# Mutating a minibinder against a STAS/SEC14 domain-containing protein

The target is a STAS/SEC14 domain-containing protein from Pseudomonadaceae.

Target sequence: MFHVTRIGDKRIDVDFSGKLDSNEMRFALDELMRKSEGITHGQMLFRVGDFDMPTLGAVGVELSRIPQMFRFMRRFDRCAVVCAKEWVRKASEIEGALIPGLTVRAFDQHQSTEAHDWLEGAL

Starting binder sequence: SPPSGMSPTEIYEYAQKMMEELAEKLEEAEEEEEGEEPSEETKKLYEDAIYERHDILLMFAEIEEEAQ

The predicted pose of the binder on its target:
């Protein structure tokens, strides 16, 4: 499951769990970009639940979208990642540091309120 | 990694070609049998994706940083 919710003019919330195949990954990335139209200096909350390794085809789709996703992420000033798995939190901060103008901060499953407050405090 | 001495445009094209070739290989392999242990070919493809994705990300990050 990959669900994108637009909350106002500058906020996107994403809920991710399970296993993505090629079609689901394509739809997910298209929805993310479609629902983020017009956002500048935005805030993103990315909630990661239990997930499995994507199919090889889904990985291929994600790879083909990397340049587009780099430019897309520059719409946002902050991205909060909420996940129980430490390796996901660390990877998110490491990869997020590659995007100019974006600050990525990871939170564990018990820090969802802190993640929300951190995004709201960017105002 | 790209050969040294390349311009930002040349680095972009090199990274895009690497990305497109890898993505095509991965998409062609998507029809694996469910419920079986991954083949050696499938394991290799995941390994390639891990290593090459990292290199591709670094190349695009450098290009985006210099464009600022």
């Amino acid at each position: 499951m990959f669900h994108v919710t637009r909350i106002g003019d500058k906020r996107i919330d994403v809920d991710f769990s399970g296993k993505l195949d090629s079609n689901e990954m394509r739809f997910a990335l298209d929805e993310l970009m479609r629902k983020s139209e017009g956002i500048t200096h935005g805030q993103m909350l990315f909630r990661v639940g239990d997930f499995d390794m994507p199919t090889l085809g889904a990985v291929g789709v994600e790879l083909s979208r990397i340049p587009q996703m780099f430019r897309f992420m520059r719409r946002f000033d902050r991205c909060a990642v909420v996940c129980a798995k430490e390796w996901v939190r660390k990877a998110s901060e490491i990869e997020g540091a590659l995007i100019p103008g974006l600050t990525v901060r990871a939170f564990d499953q018990h820090q969802s309120t802190e993640a929300h407050d951190w995004l709201e405090g960017a105002l | 990694s790209p050969p040294s001495g390349m311009s930002p445009t040349e680095i972009y094209e090199y990274a895009q070609k690497m990305m497109e070739e890898l993505a095509e290989k991965l998409e062609e392999a998507e029809e694996e049998e469910e419920g079986e242990e991954p083949s050696e070919e499938t394991k290799k493809l995941y390994e390639d994706a891990i290593y090459e994705r990292h290199d591709i990300l670094l190349m695009f990050a450098e290009i985006e940083e210099e464009a600022q």

All structures and binding outcomes here are computed predictions, not measurements.

## Design 1: A23→E/L26→Q/L57→V/F60→E

On the binder's first helix, A23 sits against target G60, and L26 against target L56, V59 and G60. On its second, L57 meets target I66, F70 and E95, while F60 covers target I66, P67 and F70.

The predicted verdict on these mutations is much worse binding than the start. The variant has no reliable placement on the target. Putting charged and polar groups against a largely nonpolar surface is a plausible cause, though no single mutation can be blamed.

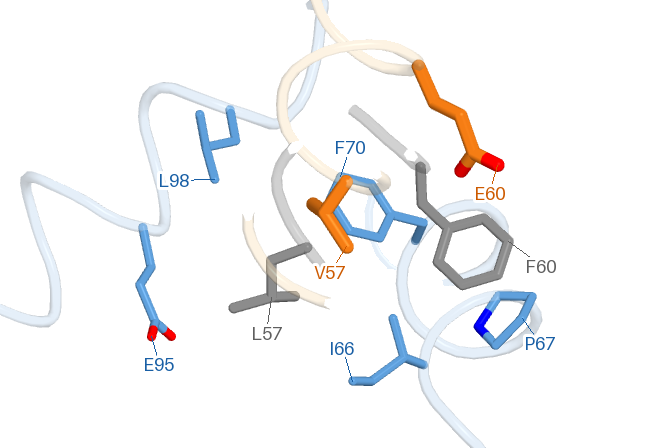
L57→V and F60→E are overlaid on the starting pose near target I66, P67, F70, E95 and L98, with old side chains gray, new ones orange and target residues blue. Each close-up shows one of several predicted models, with close polar atoms joined by dashes; the text goes by what most predictions agree on, which may be fewer bonds.

## Design 2: E27→D/Y46→F

Binder E27 forms a salt bridge with target R26. Binder Y46, on the second helix, touches target M53 and L56 and hydrogen-bonds to the backbone of P54 and L56.

With E27→D/Y46→F, the binder likely ranks far below the best design so far, still the start. Its position on the target becomes uncertain. Aspartate shortens the reach of the charge and phenylalanine lacks tyrosine's hydroxyl, so either may break a polar link.

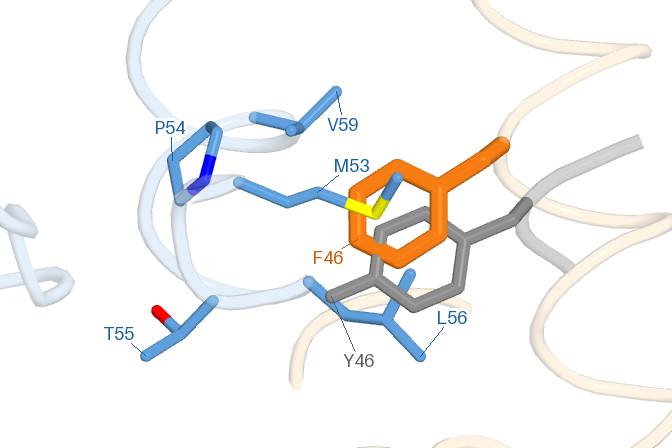
Y46→F is shown with target M53, P54, T55, L56 and V59.

## Design 3: Y12→M/M19→Y/T42→W/Q68→M

Binder Y12 grazes target P67 and R71, and M19 lies against target L63, S64 and P67. Binder T42 touches target L56, while the terminal Q68 rests on target P100.

For these mutations, the computed call is sharply weakened binding, and no dependable complex emerges. The large rings introduced at 19 and 42 may crowd places that suit smaller side chains.

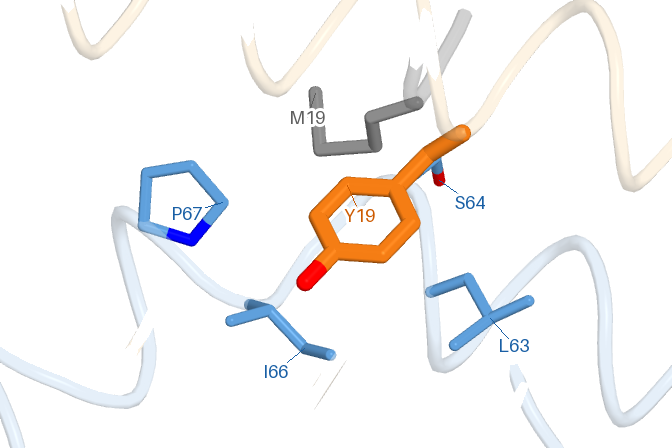
M19→Y is shown with target L63, S64, I66 and P67.

## Design 4: L26→A/R53→K/A67→L

Binder L26 covers target L56, V59 and G60. Binder R53, midway along the second helix, forms salt bridges with target E62 and E95 and leans on L63. Binder A67 has no lasting target contact.

L26→A/R53→K/A67→L makes predicted binding much weaker, leaving no trustworthy pose. Alanine removes nonpolar surface at 26, while lysine keeps the charge at 53. The contacts cannot tell us which change, or combination, is responsible.

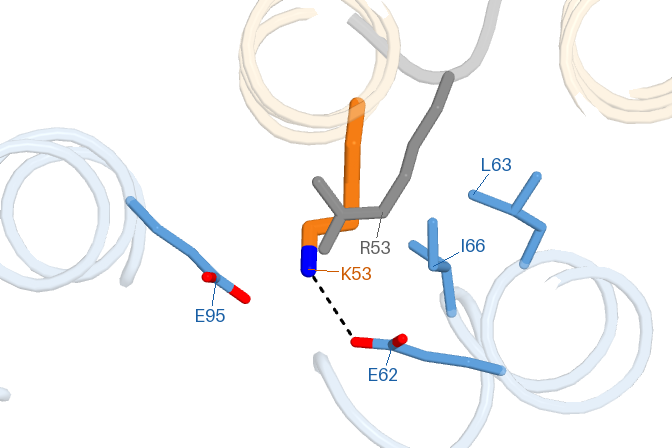
R53→K is shown with target E62, L63, I66 and E95.

## Design 5: E27→L/R53→H/E64→M

Each of these binder residues makes a salt bridge: E27 with target R26, R53 with target E62 and E95, and E64 with target R74. Binder E64 also touches target F70.

The expected effect on binding is strongly negative, and the docking is unresolved. Histidine is shorter than arginine and mostly neutral, so it probably serves the target's glutamates poorly, although the other lost charges may contribute.

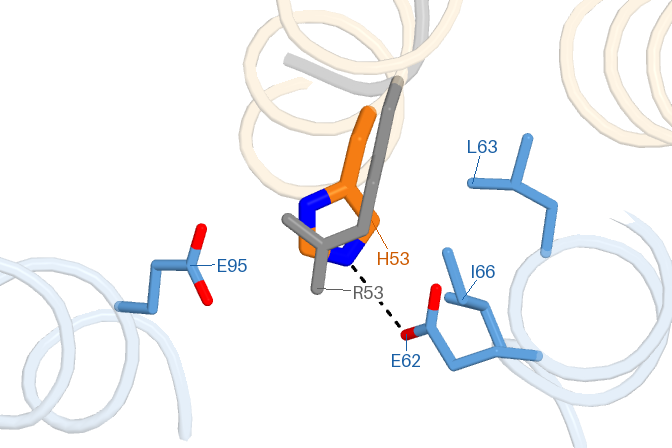
R53→H is shown with target E62, L63, I66 and E95.

## Design 6: E27→M/L45→F

Binder E27 pairs with target R26, and binder L45, on the second helix, sits against target L56.

Compared with the best design so far, E27→M/L45→F is predicted to bind more weakly, though the drop is smaller than the earlier ones. Its pose is again uncertain. Methionine cannot form the salt bridge, and phenylalanine may be too bulky beside target L56.

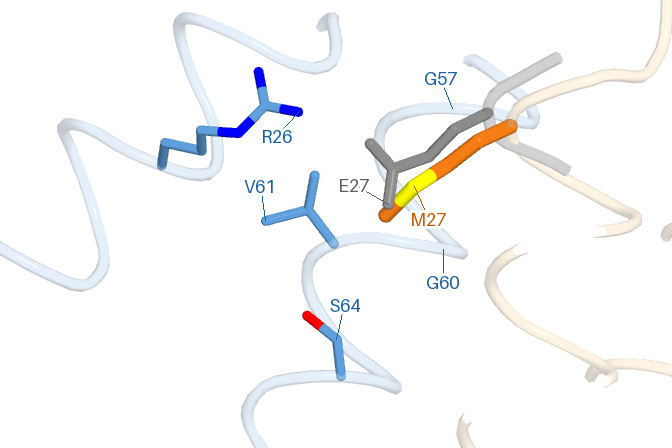
E27→M is shown with target R26, G57, G60, V61 and S64.

## Design 7: M19→S/E30→L/R53→H

Binder M19 contacts target L63, S64 and P67, and R53 bridges target E62 and E95. Binder E30, late in the first helix, hydrogen-bonds to target S22, including its backbone, and touches G57.

The modelled verdict is far worse binding, with no credible arrangement of the two proteins. Serine offers little nonpolar surface, leucine's side chain cannot hydrogen-bond, and histidine largely gives up the charge. Any of these could matter.

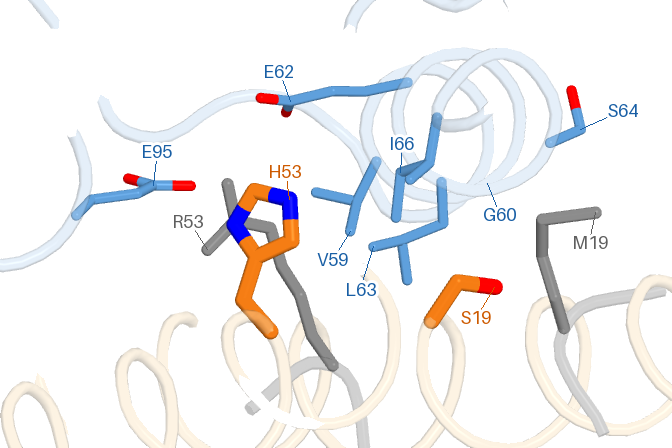
R53→H and M19→S are shown with target V59, G60, E62, L63, S64, I66 and E95.

## Design 8: M19→I/A23→V/R53→K

Binder M19 lies along target L63, S64 and P67, with A23 facing target G60 one turn away. Binder R53 links target E62 and E95 and touches L63.

With M19→I/A23→V/R53→K, the binder likely ranks far above the start. It becomes the best design so far, and all three mutations carry forward.

Binder I19 contacts target P67, V23 rests on G60, and K53 keeps arginine's salt bridges and L63 contact. Binder E30 gains hydrogen bonds to the backbone of target L56 and G57, while binder L26 leaves target G60 and binder L45 leaves target L56. Glycine has no side chain, so valine may fill the space above it better than alanine. The credit cannot be divided, but lysine, also present in design 4, is evidently acceptable here.

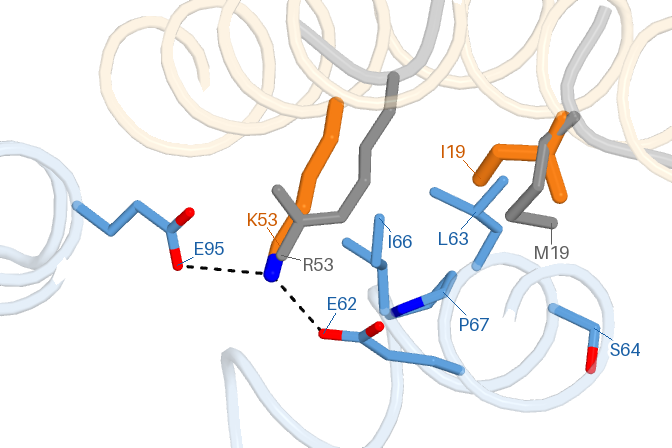
R53→K and M19→I are shown with target E62, L63, S64, I66, P67 and E95.

## Design 9: G35→E/K44→A

Binder G35 lies in the loop between the helices, and K44 in the second helix. Neither keeps contact with the target.

The computed call for G35→E/K44→A is essentially unchanged binding, so design 8 stays. The new residues also remain clear of the target, which probably explains the tolerance. Elsewhere, binder L45 regains target L56, and binder H54 loses its hydrogen bond to target E95.

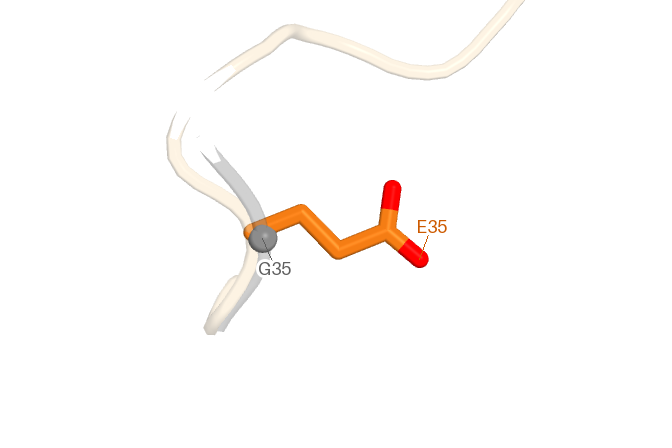
G35→E is shown, with no target residue close enough to draw.

## Design 10: Y12→E/L26→A/L45→V/E64→A

In design 8, binder Y12 skims target P67, L26 contacts target L56 and V59, and L45 has no stable partner. Binder E64 forms a salt bridge with target R74 and touches P100.

These mutations make little difference to predicted binding and are not kept. Binder E12 sits clear of the target, A26 retains L56, V45 brushes L56, and A64 lightly meets F70, R74 and P100. Small gains, such as binder K53 reaching target I66, may offset losses, including some of binder E30's hydrogen bonds. Neither leucine at 26 nor the salt bridge at 64 appears essential in this background.

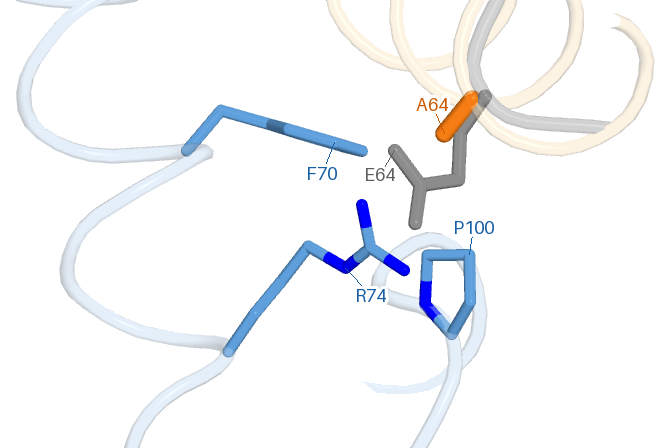
E64→A is shown with target F70, R74 and P100.

## Design 11: Y12→M/L57→V/F60→H

Binder Y12 is only marginally in contact with target P67. Binder L57 rests against target E95 and L98, and F60 against target I66, P67 and F70.

The predicted effect is strongly negative relative to design 8, and the binder finds no convincing position. As in design 1, position 57 shrinks and position 60 turns polar, suggesting that this patch needs substantial hydrophobic cover.

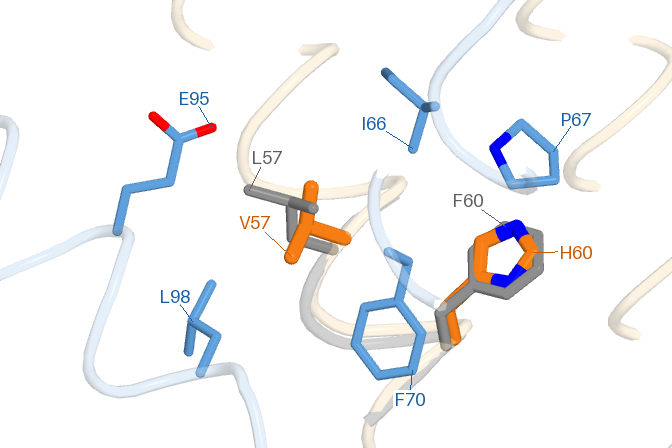
L57→V and F60→H are shown with target I66, P67, F70, E95 and L98.

## Design 12: Q16→M/G35→E/A61→S/E64→A

Binder Q16, on the first helix, grazes target P67, and G35 has no target partner. On the second helix, A61 lightly touches target F70 and L98, while E64 contacts target P100 and pairs with R74.

Against design 8, this variant is predicted to bind more strongly. It becomes the best design so far, with all four mutations retained.

Binder M16 settles against target P67, S61 touches L98 and hydrogen-bonds to its backbone, and A64 meets F70 and P100. Binder E35 stays away from the target, and binder H54 loses target E95. Since G35→E and E64→A each appeared in a neutral design, methionine's nonpolar contact and serine's hydrogen bond are the likelier contributors, though neither is tested alone.

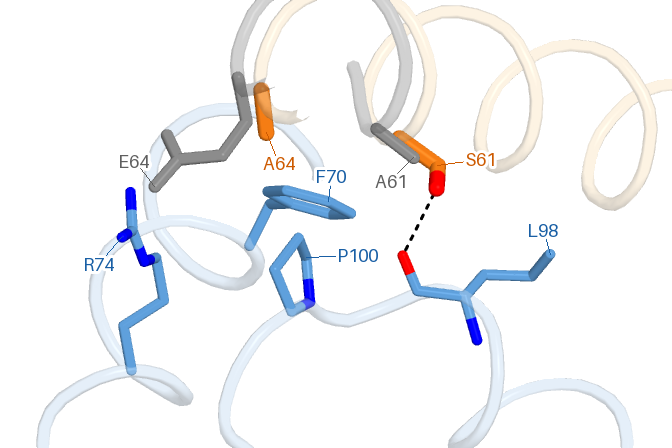
E64→A and A61→S are shown with target F70, R74, L98 and P100.

## Design 13: M16→L/L26→F

Binder M16 contacts target P67, and binder L26 lies against target L56 and V59.

The predicted verdict on M16→L/L26→F is roughly steady binding, so design 12 stays. Binder F26 extends to target L63, but L16 only skims P67. Binder V23 shifts from target G60 to L63 and S64, and binder E30 loses its hydrogen bonds to the target backbone. The larger ring seems to be accommodated, with gains and losses cancelling.

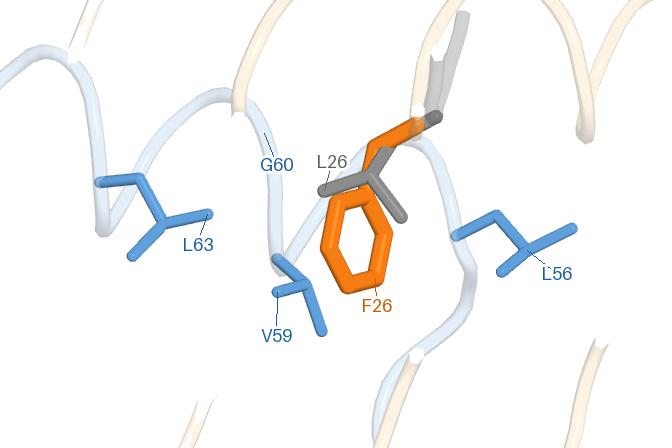
L26→F is shown with target L56, V59, G60 and L63.

## Design 14: E30→L/L57→R/F60→L

Binder E30 hydrogen-bonds to the backbone of target L56 and G57. Binder L57 contacts target E95 and L98, and F60 covers target I66, P67 and F70.

With these mutations, the binder likely ranks far below design 12, and its placement is unreliable. Leucine at 30 cannot accept those hydrogen bonds, arginine brings charge beside target L98, and leucine at 60 is smaller than the ring it replaces. Each is a plausible cost.

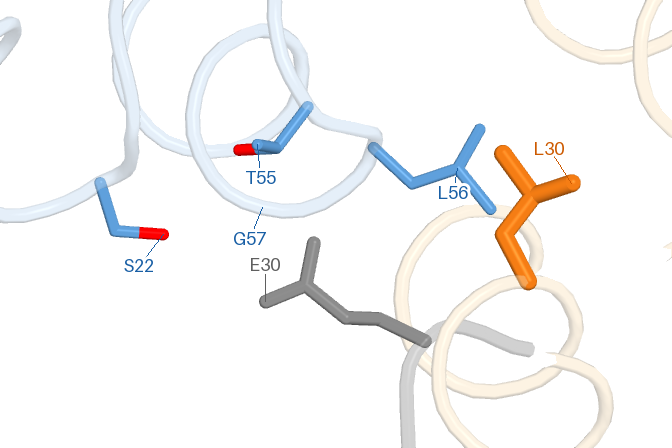
E30→L is overlaid on the earlier design's pose near target S22, T55, L56 and G57.

## Design 15: I19→V/E33→Q/K53→F

In design 12, binder I19 lightly contacts target L63, S64, I66 and P67, and the loop residue E33 brushes target L56. Binder K53 forms salt bridges with target E62 and E95 and leans on L63.

The computed call is greatly weakened binding, without a settled pose. The first two changes are conservative, so suspicion falls on phenylalanine, which would leave the target's glutamates without their positive partner.

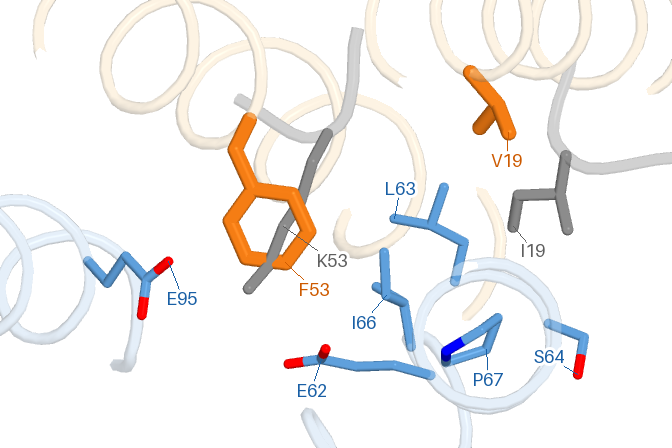
K53→F and I19→V are shown with target E62, L63, S64, I66, P67 and E95.

## Design 16: L22→A/E66→Q

Binder L22, on the first helix, contacts target L63. Binder E66, near the end of the second, has no persistent target contact.

L22→A/E66→Q makes predicted binding stronger than in design 12, giving a new best design so far with both mutations.

Binder A22 only grazes target L63, and Q66 remains out of contact. Binder V23 gains target S64, L45 gains L56, and K53 gains I66 as F60 loses it. The smaller side chain might let the helices settle differently, but the contacts do not clearly explain the gain.

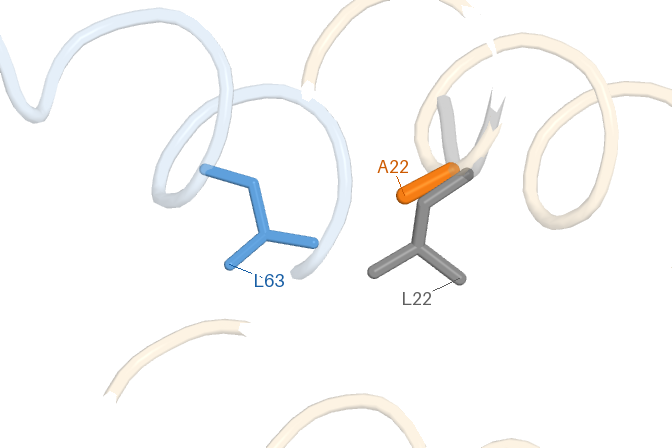
L22→A is shown with target L63.

## Design 17: I19→N/Y46→L

Binder I19 rests on target S64 and P67. Binder Y46 contacts target M53, L56 and V59 and hydrogen-bonds to the backbone of P54.

The expected effect on binding is strongly negative relative to design 16. Binder N19 trades its packing for a hydrogen bond to the backbone of target L63. Binder L46 keeps tyrosine's nonpolar partners but loses the hydrogen bond, while binder V23 leaves target G60 and binder L26 leaves target L56. Together with designs 2 and 7, this suggests that the hydroxyl at 46, nonpolar character at 19, or both are valuable.

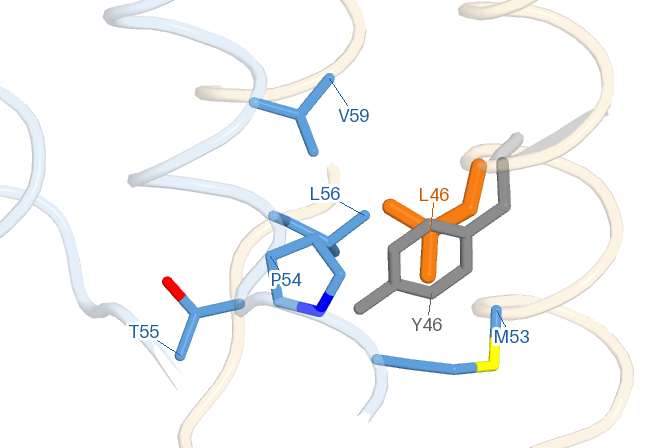
Y46→L is shown with target M53, P54, T55, L56 and V59.

## What the target wants from a binder

The best design overall is design 16, carrying Q16→M/M19→I/L22→A/A23→V/G35→E/R53→K/A61→S/E64→A/E66→Q. It has a confidently modelled interface and is predicted to bind far better than the start.

Final binder sequence: SPPSGMSPTEIYEYAMKMIEEAVEKLEEAEEEEEEEEPSEETKKLYEDAIYEKHDILLMFSEIAEQAQ

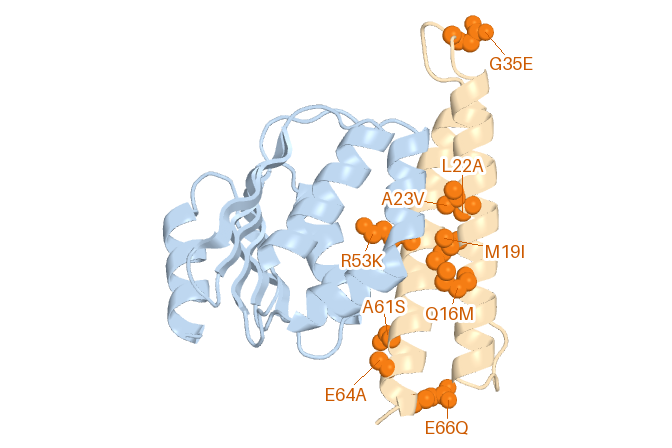
The final complex is shown with the target pale blue, the binder pale orange and side chains that differ from the start as orange spheres.

The predictions favor nonpolar side chains along the target helix running from L56 to F70. Binder M16 and I19 meet target P67, V23 fits over G60, and L26, T42 and L45 gather around L56. Binder F60 covers target P67 and F70, I56 meets I66, and L57 and L58 contact L98. Small residues suffice at binder positions 22 and 64, and position 26 tolerates a range of sizes.

They also favor well-placed polar groups. Binder position 53 suits a long, positive side chain, lysine in the best design, between target E62 and E95. Binder E30, Y46 and S61 hydrogen-bond to the target backbone, at L56 and G57, at P54, and at L98, respectively.

The predictions discourage losing the charge at binder position 53, replacing E30, Y46, L57 or F60, and putting polar or aromatic residues at 19. Every design that replaces binder E27 also fares worse, although its salt bridge is not among the final contacts. Because mutations always come in groups, these preferences are inferences from recurring patterns.